# Minibinder design against a Deinococcus TY-Chap central domain-containing protein

Target sequence: MTQPSSPLVEKYAAILTEEGYTATVDSEGDLYFRVEGGHYFLRVNEDDTLSFILLYPNFYGIKSDADRRRALEVASEVNTRVKLVKVFVANNDTQASVEVLLANESDFRTVFARALGQLRAGVTRFREIVRERAEWPHNVLKA

Starting binder: QGVLANPSARYMITKIASAYRAEHGIPEDSDDEAALRAMREFLNEVARQIYGKPLTEEELAELQ

The two are predicted to dock like this:
Amino acid sequence: MTQPSSPLVEKYAAILTEEGYTATVDSEGDLYFRVEGGHYFLRVNEDDTLSFILLYPNFYGIKSDADRRRALEVASEVNTRVKLVKVFVANNDTQASVEVLLANESDFRTVFARALGQLRAGVTRFREIVRERAEWPHNVLKA
Amino acid sequence: QGVLANPSARYMITKIASAYRAEHGIPEDSDDEAALRAMREFLNEVARQIYGKPLTEEELAELQ
Repeated sequence: MTQPSSPLVEKYAAILTEEGYTATVDSEGDLYFRVEGGHYFLRVNEDDTLSFILLYPNFYGIKSDADRRRALEVASEVNTRVKLVKVFVANNDTQASVEVLLANESDFRTVFARALGQLRAGVTRFREIVRERAEWPHNVLKA
Repeated sequence: QGVLANPSARYMITKIASAYRAEHGIPEDSDDEAALRAMREFLNEVARQIYGKPLTEEELAELQ
């Protein structure tokens, strides 16, 4: 279902463009953009203009019960160690989000960059932990 | 069986397809074969990256 973009979404799209992203409004009025192979959505609630959500909707594939168990365990570890980001499993999608409250809309640009940085740090940390466990199946884990 | 059998994948891929259309000026009823081929290639790459396999031809037709 397609929604017309709001003035705030258009303002934020312009800011993302100035920062060097190609941001496009999707059928639900969210801004879609890519950074170094990652797929991101920026969601703005017109009923609460002093907030935004960054979402990476599925960055780790779950194809088995073992994958799901691993995703849940690693998500918990990342959430304990990385600021701001939430990593979670919903409907077998491994998701990462950052939900931000703003004092002023004018602070969006500075807050967005830091929020995206923390989101990406969470995803990166998740992948590092998964990779380390897979690379040493016959040896003691490097805990 | 295919990627879009997962409701979450269908939701996300549909959103990405709509964003791609908007970015490249591809209307829902486009007959621009080159643009549609490029969109299918892009959506298949997204599916491979996120879900580990390409979309089926039936699924690609549904998204166009």

All structures and binding outcomes here are predictions, with no affinity measurements behind them.

## Round 1: K15H+S18Y

In the binder's first helix, K15 forms salt bridges with target D26, E28 and D30 and packs against D26 and F41, close to the like-charged R43. Binder S18 hydrogen-bonds to target S27. With both replaced, predicted binding is sharply reduced, and the starting design remains the running best.

The model finds no convincing placement for this variant. Histidine is shorter than lysine and mostly neutral, so it probably serves the acidic cluster poorly, while tyrosine may crowd S27.

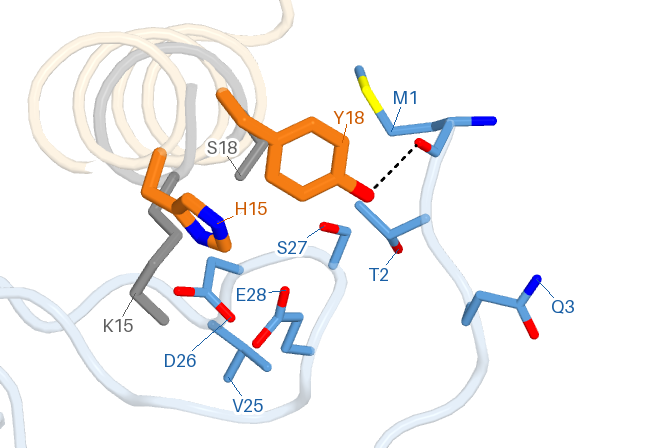
K15H+S18Y near target D26, S27 and E28, with old side chains gray, new ones orange and target residues blue. Only one of the repeated predictions is pictured each time, with dashes for its possible hydrogen bonds; the text counts only contacts that most of the models share.

## Round 2: Y11H+Q64L

Binder Y11, in helix 1, lies against target E28 and hydrogen-bonds to E28 and R43. Q64, at the binder's C-terminus, has no lasting contact with the target. The modelled interface improves, and both edits enter the running best.

H11 keeps the packing and hydrogen bond with E28 but drops the bond to R43, while binder K15 gains packing on E28. L64 stays off the interface. The smaller ring may give K15 room, although the gain cannot be assigned to either edit.

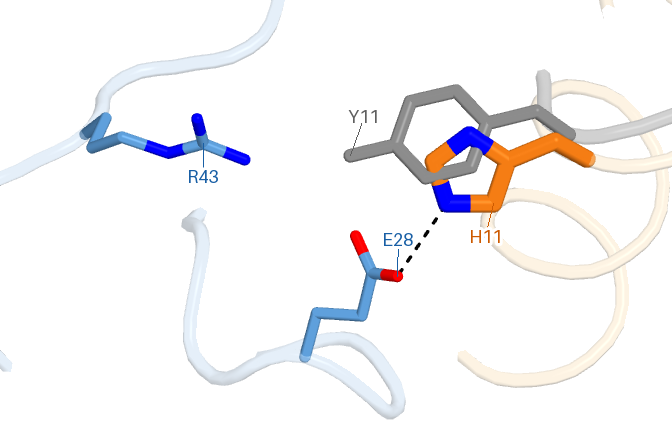
Y11H beside target E28 and R43.

## Round 3: A19I

Binder A19, in helix 1, rests on the target's strand residues T24, D26 and Y32. Isoleucine here makes the design far less likely to bind, by the model, and is not kept.

No reliable complex emerges. Alanine's methyl group probably fills the available space, so a larger, branched side chain would hold the helix away from the sheet.

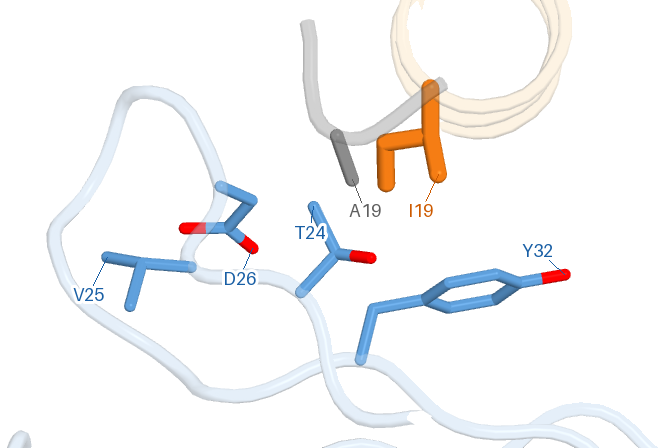
A19I among target T24, D26 and Y32.

## Round 4: K15S+Y51A

Binder K15 pairs with the target's acidic cluster, and Y51, in helix 2, leans on target loop residue N58. Shortening both is predicted to destabilize the complex severely, so the running best stands.

The binder's position becomes uncertain. Serine has neither lysine's charge nor its reach, and alanine gives up the ring that covers N58. Either loss could be responsible.

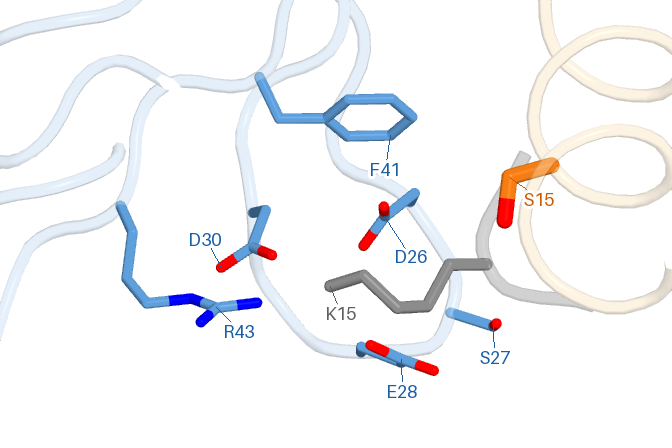
K15S with target D26, E28, D30, F41 and R43.

## Round 5: H11F+I50L

Binder H11 packs against and hydrogen-bonds to target E28. In helix 2, I50 touches target H39 and N58, and its backbone hydrogen-bonds to N58. Predicted binding is greatly improved, and this pair is carried forward.

F11 still lies on E28, without a hydrogen bond. L50 keeps the backbone bond and now packs against H39, Y56 and P57. Binder Q49 gains packing on H39, while K15 loses its salt bridge to E28. Leucine branches farther from the backbone than isoleucine and may fit this patch better, but the two edits share the credit.

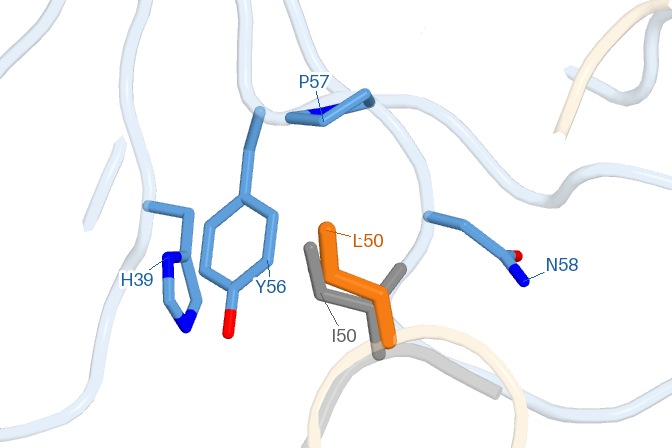
I50L with target H39, Y56, P57 and N58.

## Round 6: K15Y+E23A

Binder K15 holds salt bridges to target D26 and D30, while E23, farther along helix 1, lies against target T22 and T24. The modelled interface deteriorates badly, and neither edit is adopted.

The binder docks differently. Y15 meets target H39 and hydrogen-bonds to the N58 backbone, while A23 sits on F41 and P57 with a backbone bond to R43. Losing lysine's charge plausibly frees the helix from its original site.

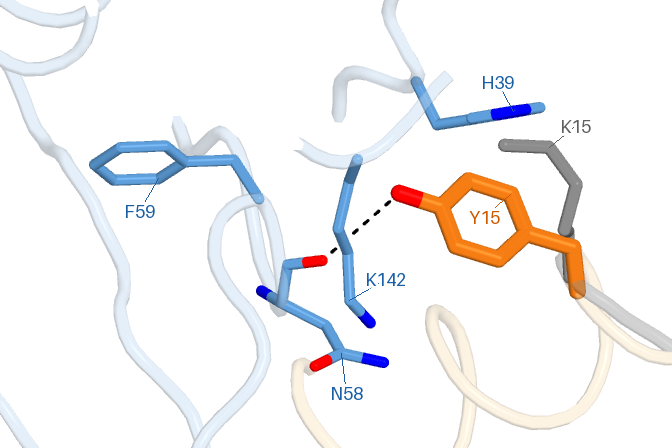
K15Y near target H39, N58 and F59, with the old binder laid onto the new pose.

## Round 7: K15V+A19E

Binder K15 reaches the target's acidic cluster, and A19 sits one turn away against target T24, D26 and Y32. By the model, the variant is much less likely to bind. The running best stays.

There is no trustworthy docking to inspect. The edits remove a positive charge and add a negative one beside D26, probably turning attraction into repulsion. Glutamate may also be too large for position 19.

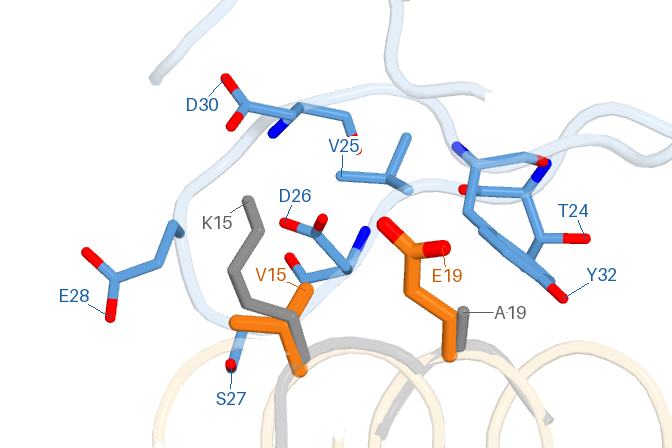
K15V+A19E near target T24, D26, D30 and Y32, with the variant laid onto the earlier design's pose.

## Round 8: I16K

Binder I16, in helix 1, packs against the aromatic rings of target Y32 and F41. Predicted binding is heavily reduced with lysine, which is discarded.

The model cannot place the binder with confidence. Lysine would probably bury a charge on a hydrophobic patch, unlike neighbouring binder K15, which has acidic partners.

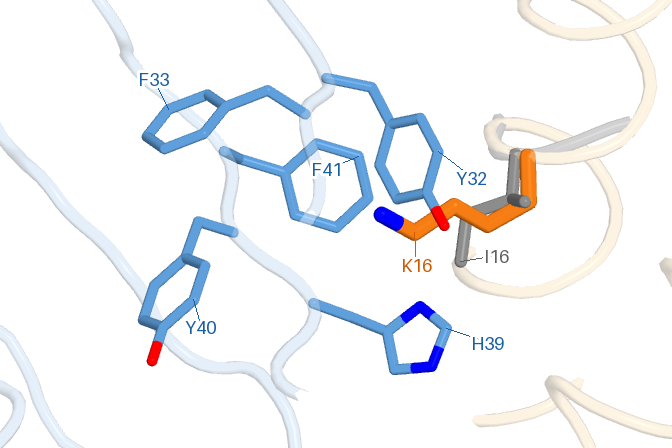
I16K by target Y32, H39 and F41, with the variant laid onto the earlier design's pose.

## Round 9: F42L+Q49M

In helix 2, binder F42 rests on target Y32 and R34, and Q49 packs against and hydrogen-bonds to target H39. Together the edits are predicted to destabilize the complex strongly, leaving the running best in place.

No well-defined binding mode remains. Leucine lacks a flat aromatic face, and methionine lacks glutamine's hydrogen-bonding amide. This round cannot separate the two effects.

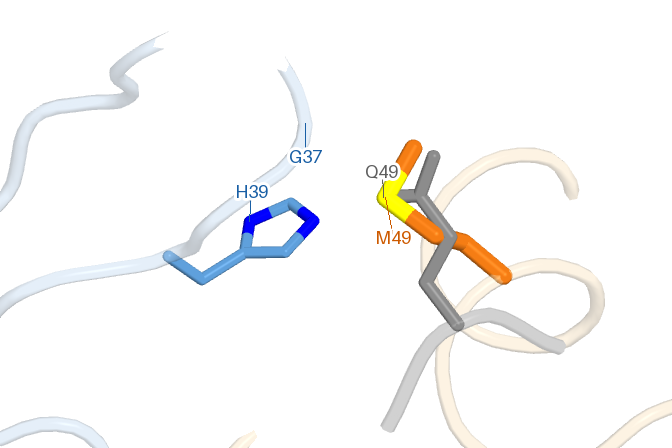
Q49M next to target G37 and H39.

## Round 10: F11L

Binder F11 touches only target E28. With leucine, predicted binding is essentially unchanged, and the running best keeps F11.

L11 just grazes E28. Binder K15 regains its salt bridge to E28, while S18 loses its hydrogen bond to the target's S27 side chain. These shifts may offset each other, and an aromatic ring appears dispensable at position 11.

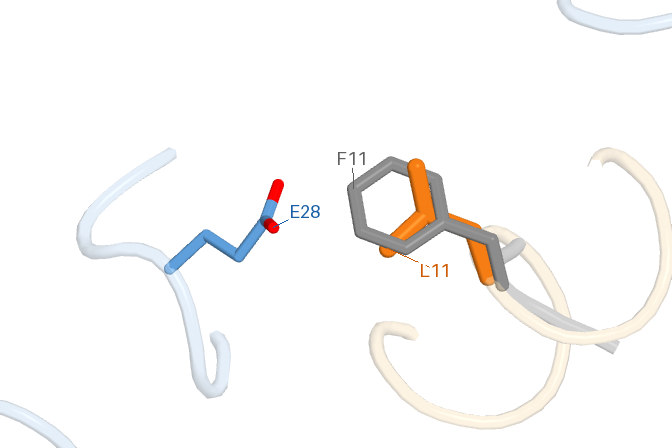
F11L alongside target E28.

## Round 11: F42L

Binder F42, which covers target Y32 and R34, is now edited alone. The design becomes far less likely to bind, by the model, and F42 stays.

Again the docking is unresolved. This edit is enough to account for round 9, leaving the effect of Q49M unknown. Hydrophobicity alone seems insufficient here, perhaps because a ring suits both the tyrosine and the arginine's flat, charged end.

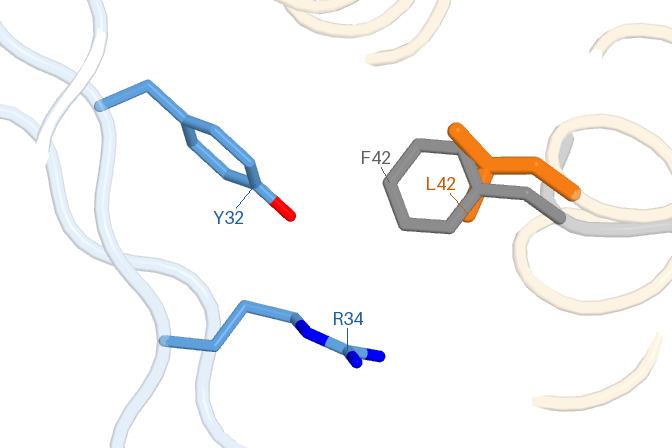
F42L with target Y32 and R34.

## Round 12: M12Y

Binder M12, in helix 1, packs against target F41 and P57. Tyrosine is predicted to stabilize the complex and joins the running best.

Y12 retains those contacts, extends to target L55 and hydrogen-bonds to target Q95. Binder Y51 gains a hydrogen bond to target D93, while S18 loses the one to the S27 side chain. The ring probably covers the hydrophobic patch more fully, with its hydroxyl finding a polar partner at the edge.

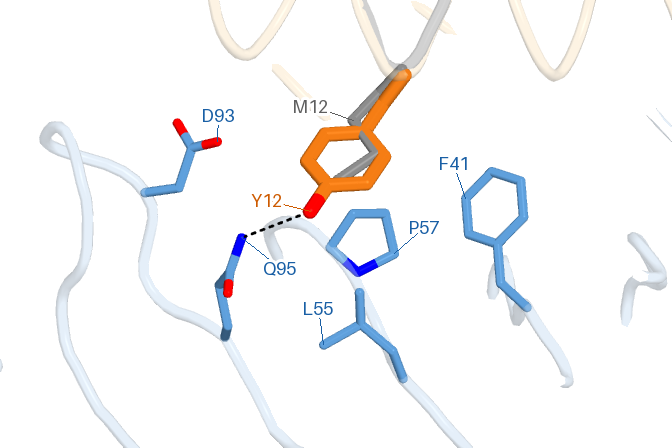
M12Y among target F41, L55, P57 and Q95.

## Round 13: I16E+L50I

Binder I16 sits on target Y32 and F41. L50 packs against target H39 and P57, with its backbone bonded to N58. Predicted binding is drastically reduced, and the pair is dropped.

The model settles on no dependable arrangement. Earlier designs dock with I50, so suspicion falls mainly on glutamate, which would put a charge against the aromatic patch as I16K does. Reverting position 50 may add to the cost.

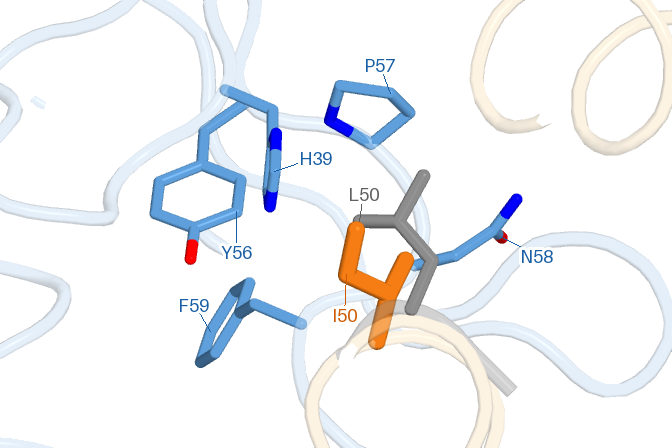
L50I near target H39, Y56, P57 and N58.

## Round 14: Y12T+L50S

Binder Y12 spans target F41, L55 and P57 and bonds to Q95, while L50 meets target H39 and P57. The modelled interface deteriorates severely, so both residues are retained.

The variant has no credible docked position. Small polar side chains probably leave the hydrophobic surfaces around P57 uncovered, weakening the hold of both helices at once.

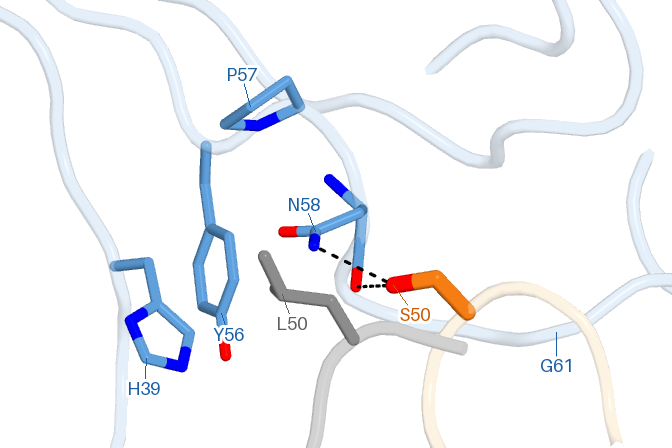
L50S near target H39, P57, N58 and G61.

## Round 15: I16L+V46L

Binder I16 contacts target Y32 and F41, and V46, in helix 2, rests on target H39. This pair is predicted to destabilize the complex substantially and is set aside.

The binder shifts. L16 adds contact with H39, but L46 makes no sustained target contact. Binder Y12 leaves target F41, L55 and Q95 and, like L50, packs on N58. The backbone of binder Q49 bonds to target K63. Shape seems to matter here, since even conservative hydrophobic replacements displace Y12.

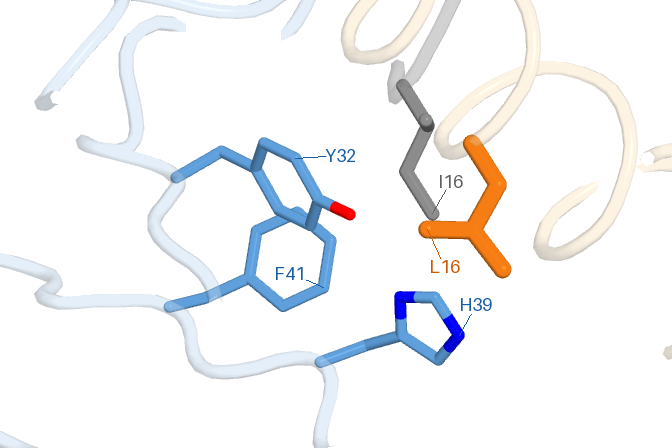
I16L with target Y32, H39 and F41.

## Round 16: Y12A+E23M

Binder Y12 covers the target's F41, L55 and P57 patch, and E23 lies on target T22 and T24. The model rates binding as much less likely, and the running best holds.

The binder adopts another orientation, with A12 only brushing target R34 and H39. M23 instead packs against target D30, F41, R43, L55 and P57. Removing the ring while adding a hydrophobic group elsewhere may let methionine take over tyrosine's site in a poorer overall fit.

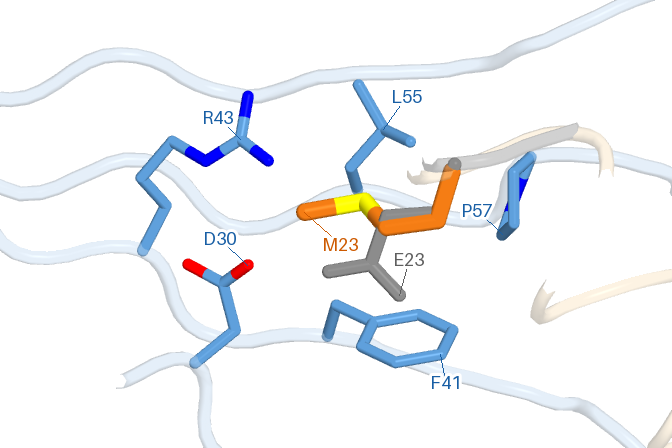
E23M among target F41, R43, L55 and P57, with the old binder laid onto the new pose.

## Round 17: E23Q+L50A

Binder E23 touches target T22 and T24, while L50 packs against target H39 and P57. Predicted binding is markedly reduced, and neither edit is carried forward.

Q23 touches only T22. A50 moves against target N58 and forms a backbone-to-backbone bond with G61. Binder N6 and Q49 bond to the target backbone at N91 and G37, respectively, and I16 reaches H39. However, binder Y12 loses its bond to Q95 and F42 leaves Y32. The new contacts apparently fail to make up for the lost packing, though neither edit is tested alone.

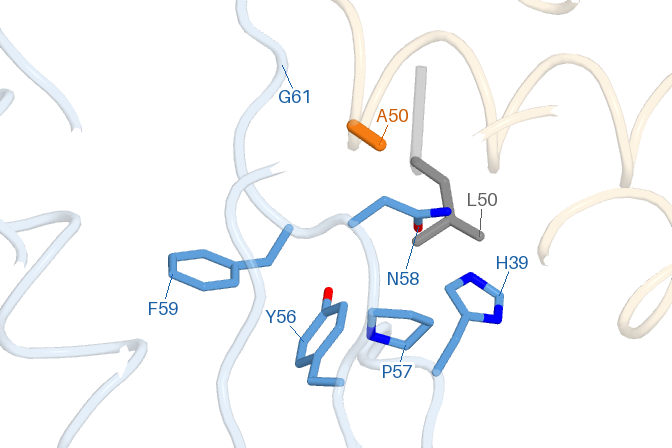
L50A near target H39, P57, N58 and G61.

## Round 18: Q49R+Y51F

Binder Q49 packs against and hydrogen-bonds to target H39. Y51 rests on target N58 and hydrogen-bonds to D93. The modelled interface deteriorates sharply, and the running best is unchanged.

The model yields no secure placement. Phenylalanine lacks the hydroxyl for D93, and arginine brings extra length and charge to H39. Earlier designs dock without the D93 bond, so its loss is unlikely to be the whole explanation.

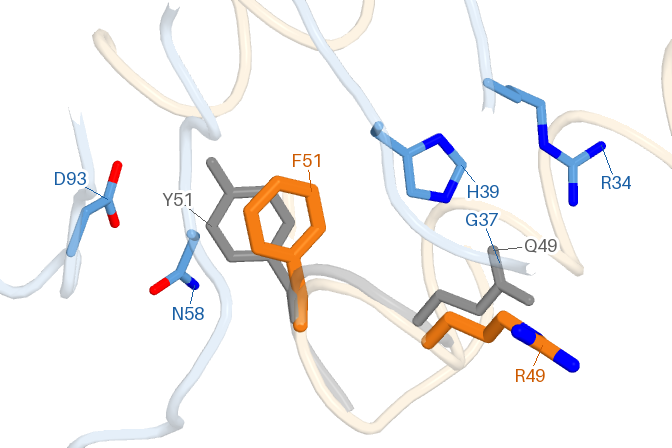
Q49R+Y51F near target H39, N58 and D93, with the variant laid onto the earlier design's pose.

## Final design

The overall best is the round 12 design: QGVLANPSARFYITKIASAYRAEHGIPEDSDDEAALRAMREFLNEVARQLYGKPLTEEELAELL

It carries Y11F+M12Y+I50L+Q64L. Its interface is modelled with confidence, and predicted binding is greatly improved over the start.

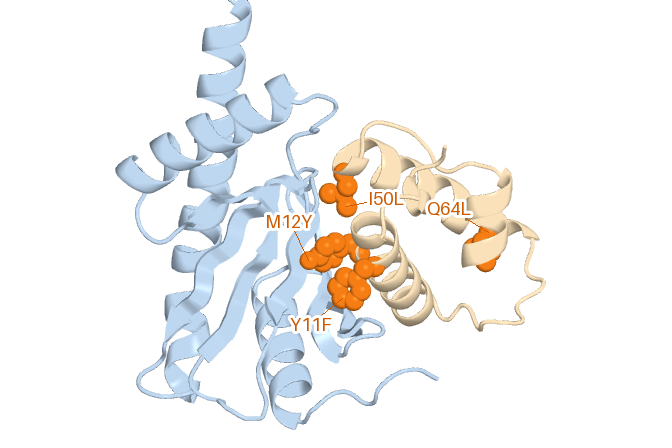
The whole final complex, with the target pale blue, the binder pale orange and side chains that differ from the start as orange spheres.

## What this target wants

On binder helix 1, the predictions favor tyrosine at 12, covering target F41, L55 and P57 and bonding to Q95. They also favor isoleucine at 16 against Y32 and F41, and a small residue at 19 against the sheet. Lysine at 15 complements D26 and D30, and every variant replacing it fares far worse, although each carries a second edit. Position 11 is more forgiving, accepting phenylalanine or leucine.

On helix 2, the predictions favor an aromatic ring at 42 against target Y32 and R34, and leucine at 50 against H39 and P57. Binder V46 and Q49 by target H39, and Y51 by N58 and D93, are worth retaining, though the evidence comes only from paired edits.

The predictions argue against charge at 16, bulk at 19, loss of the positive charge at 15 or the ring at 42, and small side chains at 12 or 50. New contacts are no gain in themselves when they displace this core packing.